Engineer: The target is an SMc04008-like domain-containing protein from Alphaproteobacteria. Its site is mostly helical, with some loop residues, and our binder is a nanobody.

Target: MAQSPDPLDQLDDAVAAAAFRRLVRHLRHRHDAQNIDLMGLSGFCRNCLADWIRDAGYDGDKAEARELIHGMPQDEWKATRQTPATQEQLDRMEASLKKNRVD

Starting binder and first baseline: QVQLQESGGGLVQPGGSLRLSCAASGFTLSYADDYWVRQAPEKGLEWVSTIEAYGGTTYYKDSVKGRFTVSRDNAKNTLYLQMNSLKPEDAAQYYCATDLSIGSVDVQYRGQGTQVTVSS

Predicted structure:
């Protein structure tokens, strides 16, 4: 097998999958952390996790992947968990998105 | 500045009808997913209906399906909710909301709401 310089690549898939599921469930519990806040702080949010499982081979569409991550239908999540954006959140998100770009 | 303004609420008898409107300014409703949420006194927010960006596919909470119709008039930049066969459990403050996608994030805007009261 090919040698990898990053020890993370050697982590057993079952262990990585269990940790990922714990992350997702933790984020469901922390519904006070808005996707716009997560993006502003860390450059990714729950929707990014949905995109990443699709990139990795999940065969559901965008809405199905988001439902899998949120633990409820997307419309319900948007209506009941998401809050209106503030200008401060928008500013931090925009600055964060610039940091995500690779130059 | 994005603004959403609801109107059309009021008092109606059970079995009656109301049409809610939500006029938008500062962006084009057809480029966003637009939806109605409601909140009864001392209750949490409840999703009611969505109309998708562009193609306009509609979705409804099961308890309102067949009674409520969401629509959008792109020329007037206005979202509507036609509510028929109203029940006491439909009484709530109704908000229109919209999501604008920026990258992976959906940015929500929401109006101040309009009251629907259903009394026998």
């Amino acid at each position: 097998m090919a040698q990898s310089p990053d020890p993370l690549d050697q982590l057993d898939d079952a262990v990585a999958a269990a940790a990922f599921r714990r992350l997702v469930r933790h984020l469901r519990h922390r519904h006070d952390a808005q996707n716009i806040d997560l993006m502003g702080l860390s450059g990714f949010c729950r929707n990014c996790l949905a995109d990443w499982i699709r990139d990795a081979g999940y065969d559901g569409d965008k809405a199905e992947a988001r439902e899998l991550i949120h633990g409820m239908p997307q419309d319900e999540w948007k209506a009941t968990r998401q809050t209106p954006a503030t200008q401060e959140q928008l500013d931090r998100m925009e600055a964060s998105l610039k940091k995500n770009r690779v130059d | 500045q994005v603004q959403l303004q609801e109107s059309g609420g009021g008092l109606v008898q059970p079995g009656g009808s109301l049409r809610l409107s939500c006029a938008a300014s500062g962006f084009t409703l057809s480029y966003a997913d637009d939806y109605w949420v409601r909140q009864a006194p001392e209750k949490g927010l409840e999703w009611v209906s969505t109309i998708e960006a562009y193609g306009g596919t509609t979705y409804y909470k099961d308890s309102v399906k067949g009674r409520f119709t969401v629509s959008r008039d792109n020329a007037k930049n206005t979202l509507y909710l036609q509510m028929n066969s109203l029940k006491p459990e439909d009484a709530a403050q109704y908000y229109c909301a919209t999501d604008l996608s920026i990258g992976s994030v959906d940015v929500q805007y929401r109006g101040q709401g309009t009251q629907v009261t259903v009394s026998s």

Analyst: Every structure and binding outcome here is computed, not measured.

Engineer: Binder Asp106 forms salt bridges with target Arg66 and Lys78, and binder Val107 rests against target Leu90 and Met93. Do D106S and V107A improve binding, or are they a liability?

Analyst: They're a large predicted liability, with no reliable pose. Losing both charge and hydrophobic bulk may explain it.

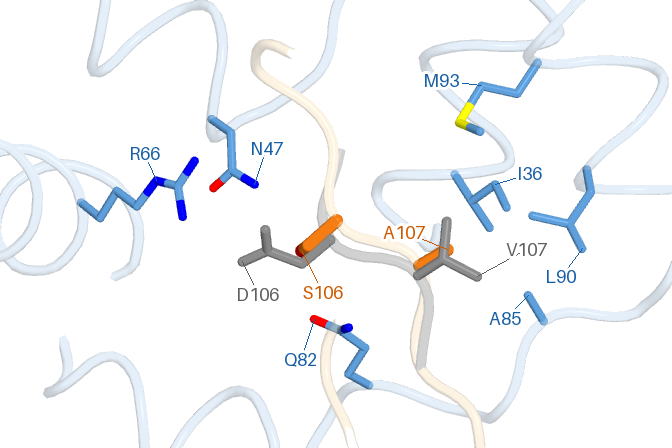
D106S and V107A near target Arg66, Leu90 and Met93, with old side chains gray, new ones orange and target residues blue. The close-ups each come from a single predicted structure, whose polar contacts are dashed; the discussion ignores those that don't recur across predictions.

Engineer: Binder Ile102 touches target Met93. Does I102M, with D106N at the salt-bridging position, make it bind better?

Analyst: No, predicted binding is far worse, and the placement is uncertain. Asparagine keeps aspartate's size without its charge, which may matter, though methionine could contribute.

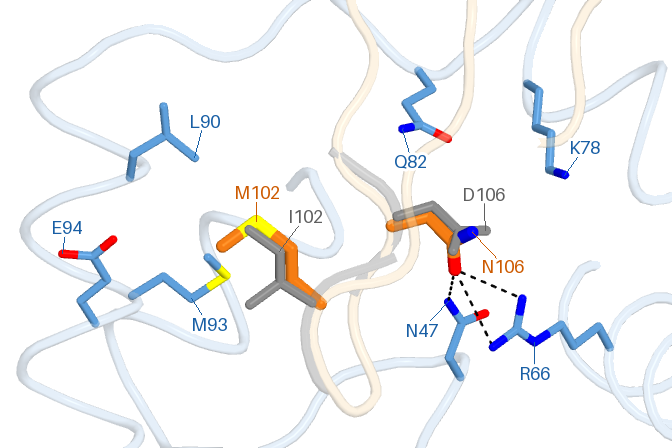
D106N and I102M near target Arg66, Lys78 and Met93.

Engineer: Binder Ser104 hydrogen-bonds to target Asn47 and Asp51, while binder Val105 nestles against target Ile36, Met39 and Met93. Should I prioritize S104Y with V105L?

Analyst: No, expected binding falls sharply, and no clear pose emerges. Either larger side chain may crowd the target's helices.

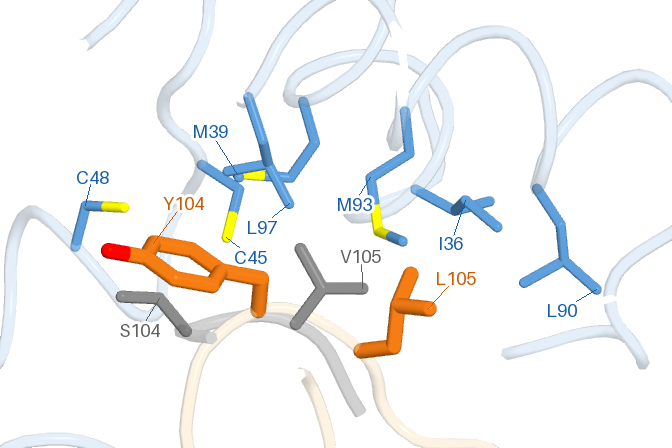
S104Y and V105L near target Ile36, Met39 and Met93.

Engineer: Binder Asp99, like Asp106, pairs with target Lys78, and it also hydrogen-bonds to target Gln82. Do D99Q and D106W compromise binding?

Analyst: Yes, severely in the prediction, with no dependable pose. Removing two acids probably leaves the target's basic residues short of partners.

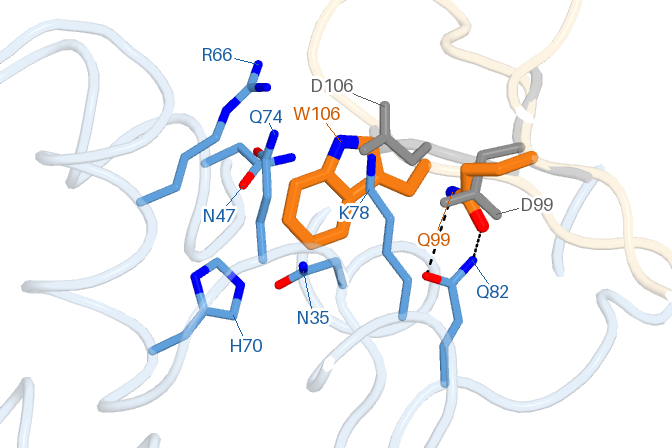
D106W and D99Q near target Arg66, Lys78 and Gln82.

Engineer: In the binder's CDR2, Tyr54 has no lasting target contact, and Tyr59 grazes target Asp75. How do Y54E and Y59F affect the bound state?

Analyst: The modelled bound state is stabilised, and this design becomes the baseline. Glu54 makes no steady contact and Phe59 still only grazes, so the contacts don't explain the gain.

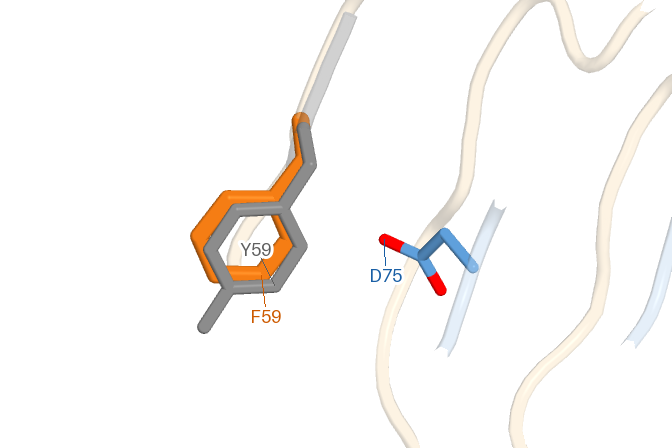
Y59F near target Asp75.

Engineer: Do we lose affinity with G55S, at a noncontacting position, and D99E, lengthening the acid that meets target Lys78 and Gln82?

Analyst: Yes, predicted affinity falls steeply. Glu99 keeps those contacts, and Ser55 adds none. Binder Asp106 trades its bridge to target Lys78 for a backbone hydrogen bond to target Gln82, while binder Gln108 loses its bond to that glutamine's backbone. Either mutation could be responsible.

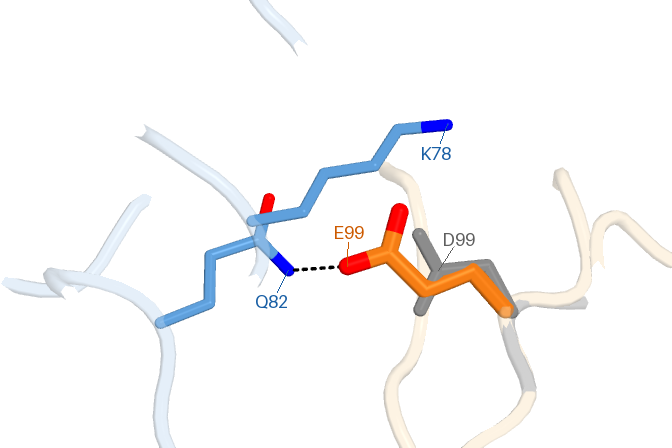
D99E near target Lys78 and Gln82.

Engineer: Binder Tyr35 lies against target Lys78 and Ala79. Is Y35L, with F59Y restoring tyrosine beside target Asp75, an improvement or a liability?

Analyst: A predicted improvement, and the new baseline. Leu35 touches only target Lys78, and Tyr59 remains marginal. Binder Asp106 again trades target Lys78 for Gln82, to which binder Asp99 and Gln108 lose hydrogen bonds. Leucine may fit more easily, but the contacts offer no clear explanation.

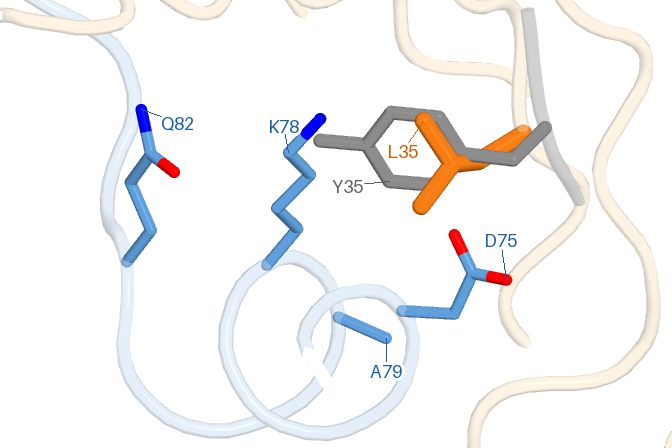
Y35L near target Lys78 and Ala79.

Engineer: Does it bind better with L35Y, against target Lys78, plus D34N, E54Y and G55S at noncontacting positions?

Analyst: No, computed binding is much worse. Tyr35 still touches that lysine, and binder Asp99 and Asp106 regain their links to target Gln82 and Lys78 respectively, though Asp106 loses its backbone bond. These contacts don't identify the cause.

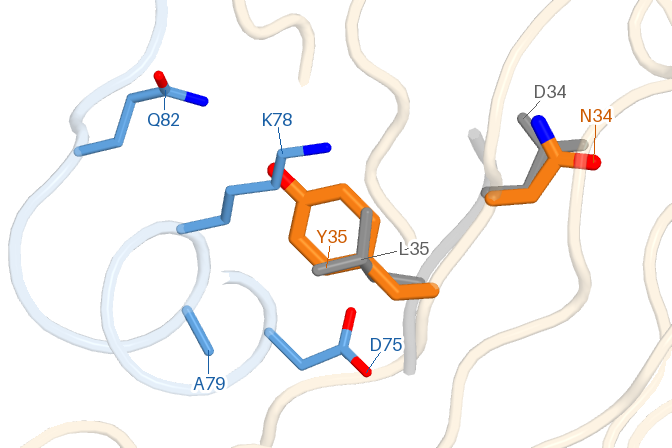
L35Y and D34N near target Lys78 and Ala79.

Engineer: Binder Asp106 now holds target Arg66 and Gln82, and binder Tyr109 brushes target Leu90. Should I prioritize D106T with Y109K?

Analyst: No, predicted binding drops greatly, without a trustworthy pose. Removing an acid and adding a base probably suits this site's arginine and lysine poorly.

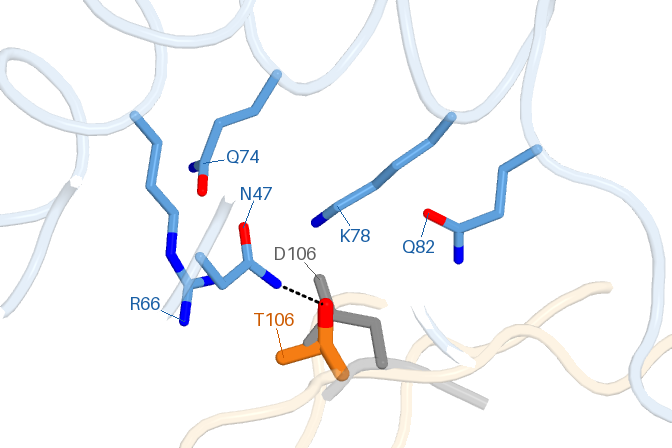
D106T near target Arg66, Lys78 and Gln82.

Engineer: Binder Ser101 has no steady partner, while Leu35 meets target Lys78. Do L35Y and S101Y compromise binding?

Analyst: Yes, the predicted loss is large. Tyr35 keeps the lysine contact. Tyr101 leans on target Arg66 and hydrogen-bonds to it, while binder Asp106 loses that salt bridge and bonds to target Asn35. Tyr101 may be displacing a better partner.

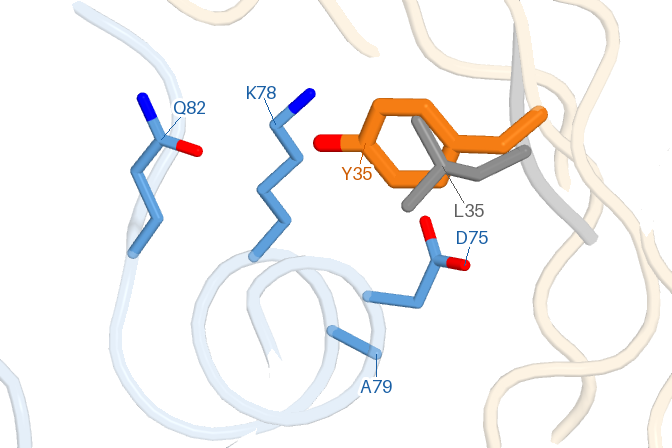
L35Y near target Asp75, Lys78 and Ala79.

Engineer: What happens to the bound state if L35Y comes instead with S104G, removing the hydroxyl that bonds to target Asp51?

Analyst: It's strongly destabilised in the model. Gly104 keeps only the backbone bond to target Asn47, and Tyr35 touches target Lys78 and Ala79. The missing hydroxyl, a looser loop or the tyrosine could each contribute.

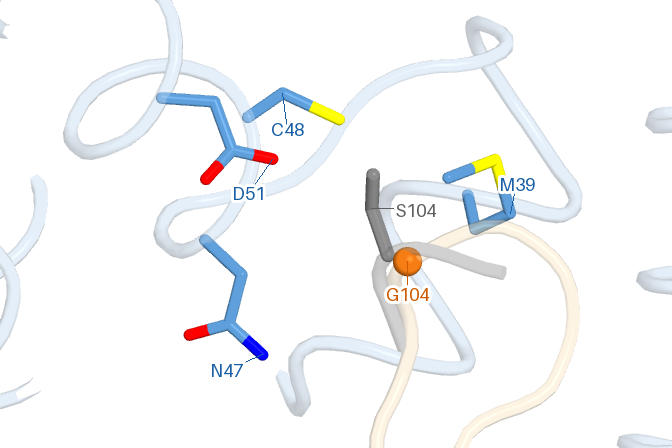
S104G near target Asn47 and Asp51.

Engineer: Binder Asp33 pairs with target Lys78, and binder Gln108 bonds to the target backbone at Lys78 and Ala85. Do we lose affinity with D33W and Q108Y, plus S104Q and D106Q at those polar CDR3 contacts?

Analyst: Yes, expected affinity plunges, and the pose is unresolved. Larger residues probably disrupt several polar contacts together.

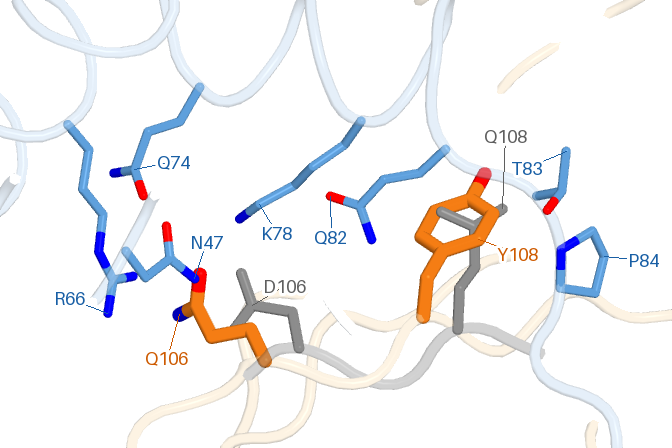
Q108Y and D106Q near target Arg66, Lys78 and Gln82.

Engineer: Binder Asp99 and Asp106 meet target Lys78 and Arg66 respectively, and binder Val105 and Val107 share target Met93. Do D99S, V105F, D106L and V107I help or hurt?

Analyst: They hurt predicted binding badly, leaving no convincing pose. Lost charge and overfilled hydrophobic contacts are both plausible causes.

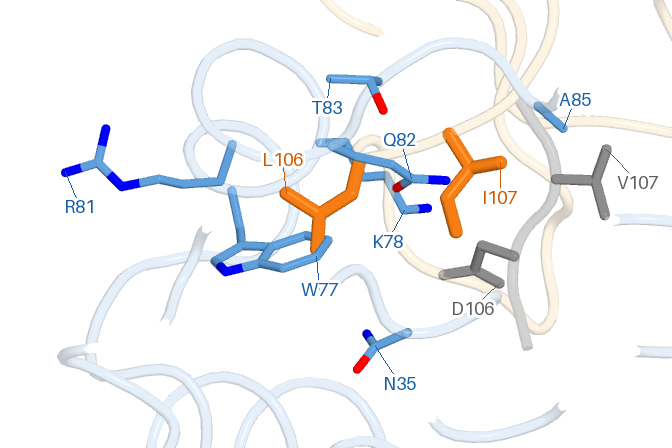
D106L and V107I laid onto the earlier design's pose, near target Lys78, Gln82 and Ala85.

Engineer: Binder Thr28 and Ser30 lack steady contacts, Tyr59 skims target Asp75, and Asp99 rests on target Lys78. Do T28N, S30Y, Y59T and D99E make it bind better?

Analyst: Yes, predicted binding goes up, making this the baseline. Thr59 hydrogen-bonds to target Asp75, and Glu99 bonds to target Gln82 while still touching the lysine. Asn28 and Tyr30 stay unengaged. The new bonds may help, but neither is tested alone, and D99E also appears in a much poorer design.

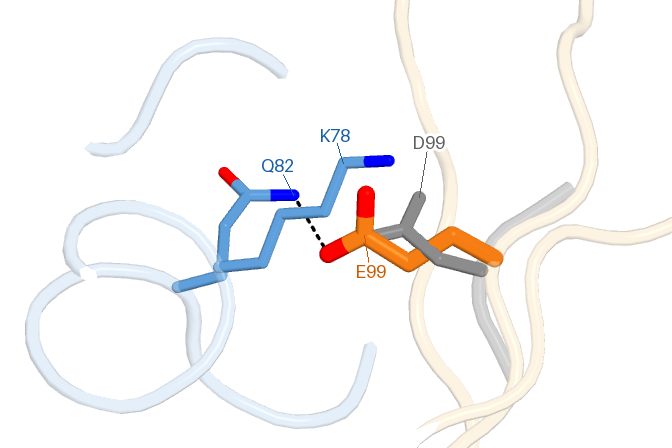
D99E near target Lys78 and Gln82.

Engineer: Should I prioritize L35H with S104Q, changing the binder's contacts with target Lys78, Asn47 and Asp51?

Analyst: No, computed binding falls a long way, with no settled placement. Glutamine may be too long for serine's space, and histidine may suit the lysine less than leucine does.

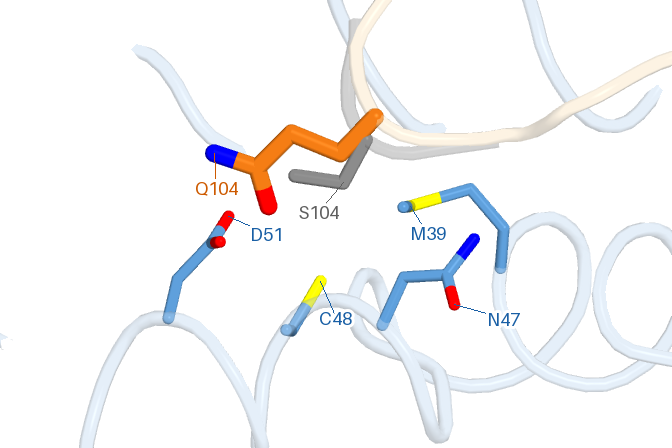
S104Q near target Asn47 and Asp51.

Engineer: Do D33G and D106L, removing the acids paired with target Lys78 and Arg66, compromise binding?

Analyst: Yes, predicted binding is worse. Gly33 loses contact, while Leu106 keeps the backbone bond to target Gln82. The missing salt bridges probably explain the decline, although a pose survives without them.

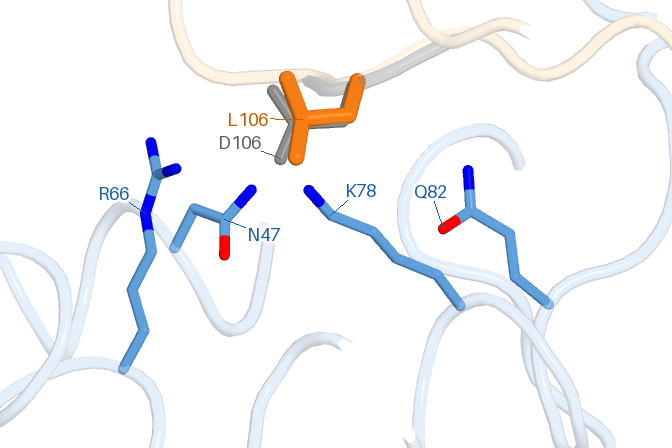
D106L near target Arg66, Lys78 and Gln82.

Engineer: Which design is best overall?

Analyst: The one carrying T28N, S30Y, Y35L, Y54E, Y59T and D99E, predicted to bind far better than the start: QVQLQESGGGLVQPGGSLRLSCAASGFNLYYADDLWVRQAPEKGLEWVSTIEAEGGTTTYKDSVKGRFTVSRDNAKNTLYLQMNSLKPEDAAQYYCATELSIGSVDVQYRGQGTQVTVSS

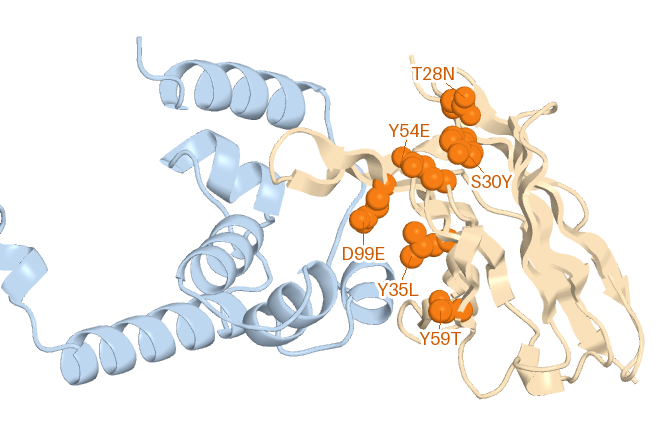
The final complex, with the target pale blue, the binder pale orange and side chains that differ from the start as orange spheres.

Engineer: What does this target want from a binder?

Analyst: The predictions favor acids at binder positions 33 and 106, facing target Lys78 and Arg66, and another at 99 beside target Lys78 and Gln82. They favor aliphatic binder residues Ile102, Val105 and Val107 around target Met93, and a small hydroxyl at binder 104 for target Asp51. Binder Gln108 and Arg110 hydrogen-bond to the target backbone, while binder Val37 and Trp47 cover target Ala79. The best design also offers threonines at 50 and 59 to target Asp75, and leucine at 35 to target Lys78.

Designs fare worse when they remove those acids, replace Ser104, enlarge Val105, put tyrosine at 101, carry G55S or return tyrosine to 35. Those mutations all come with others, so their individual costs remain inferences.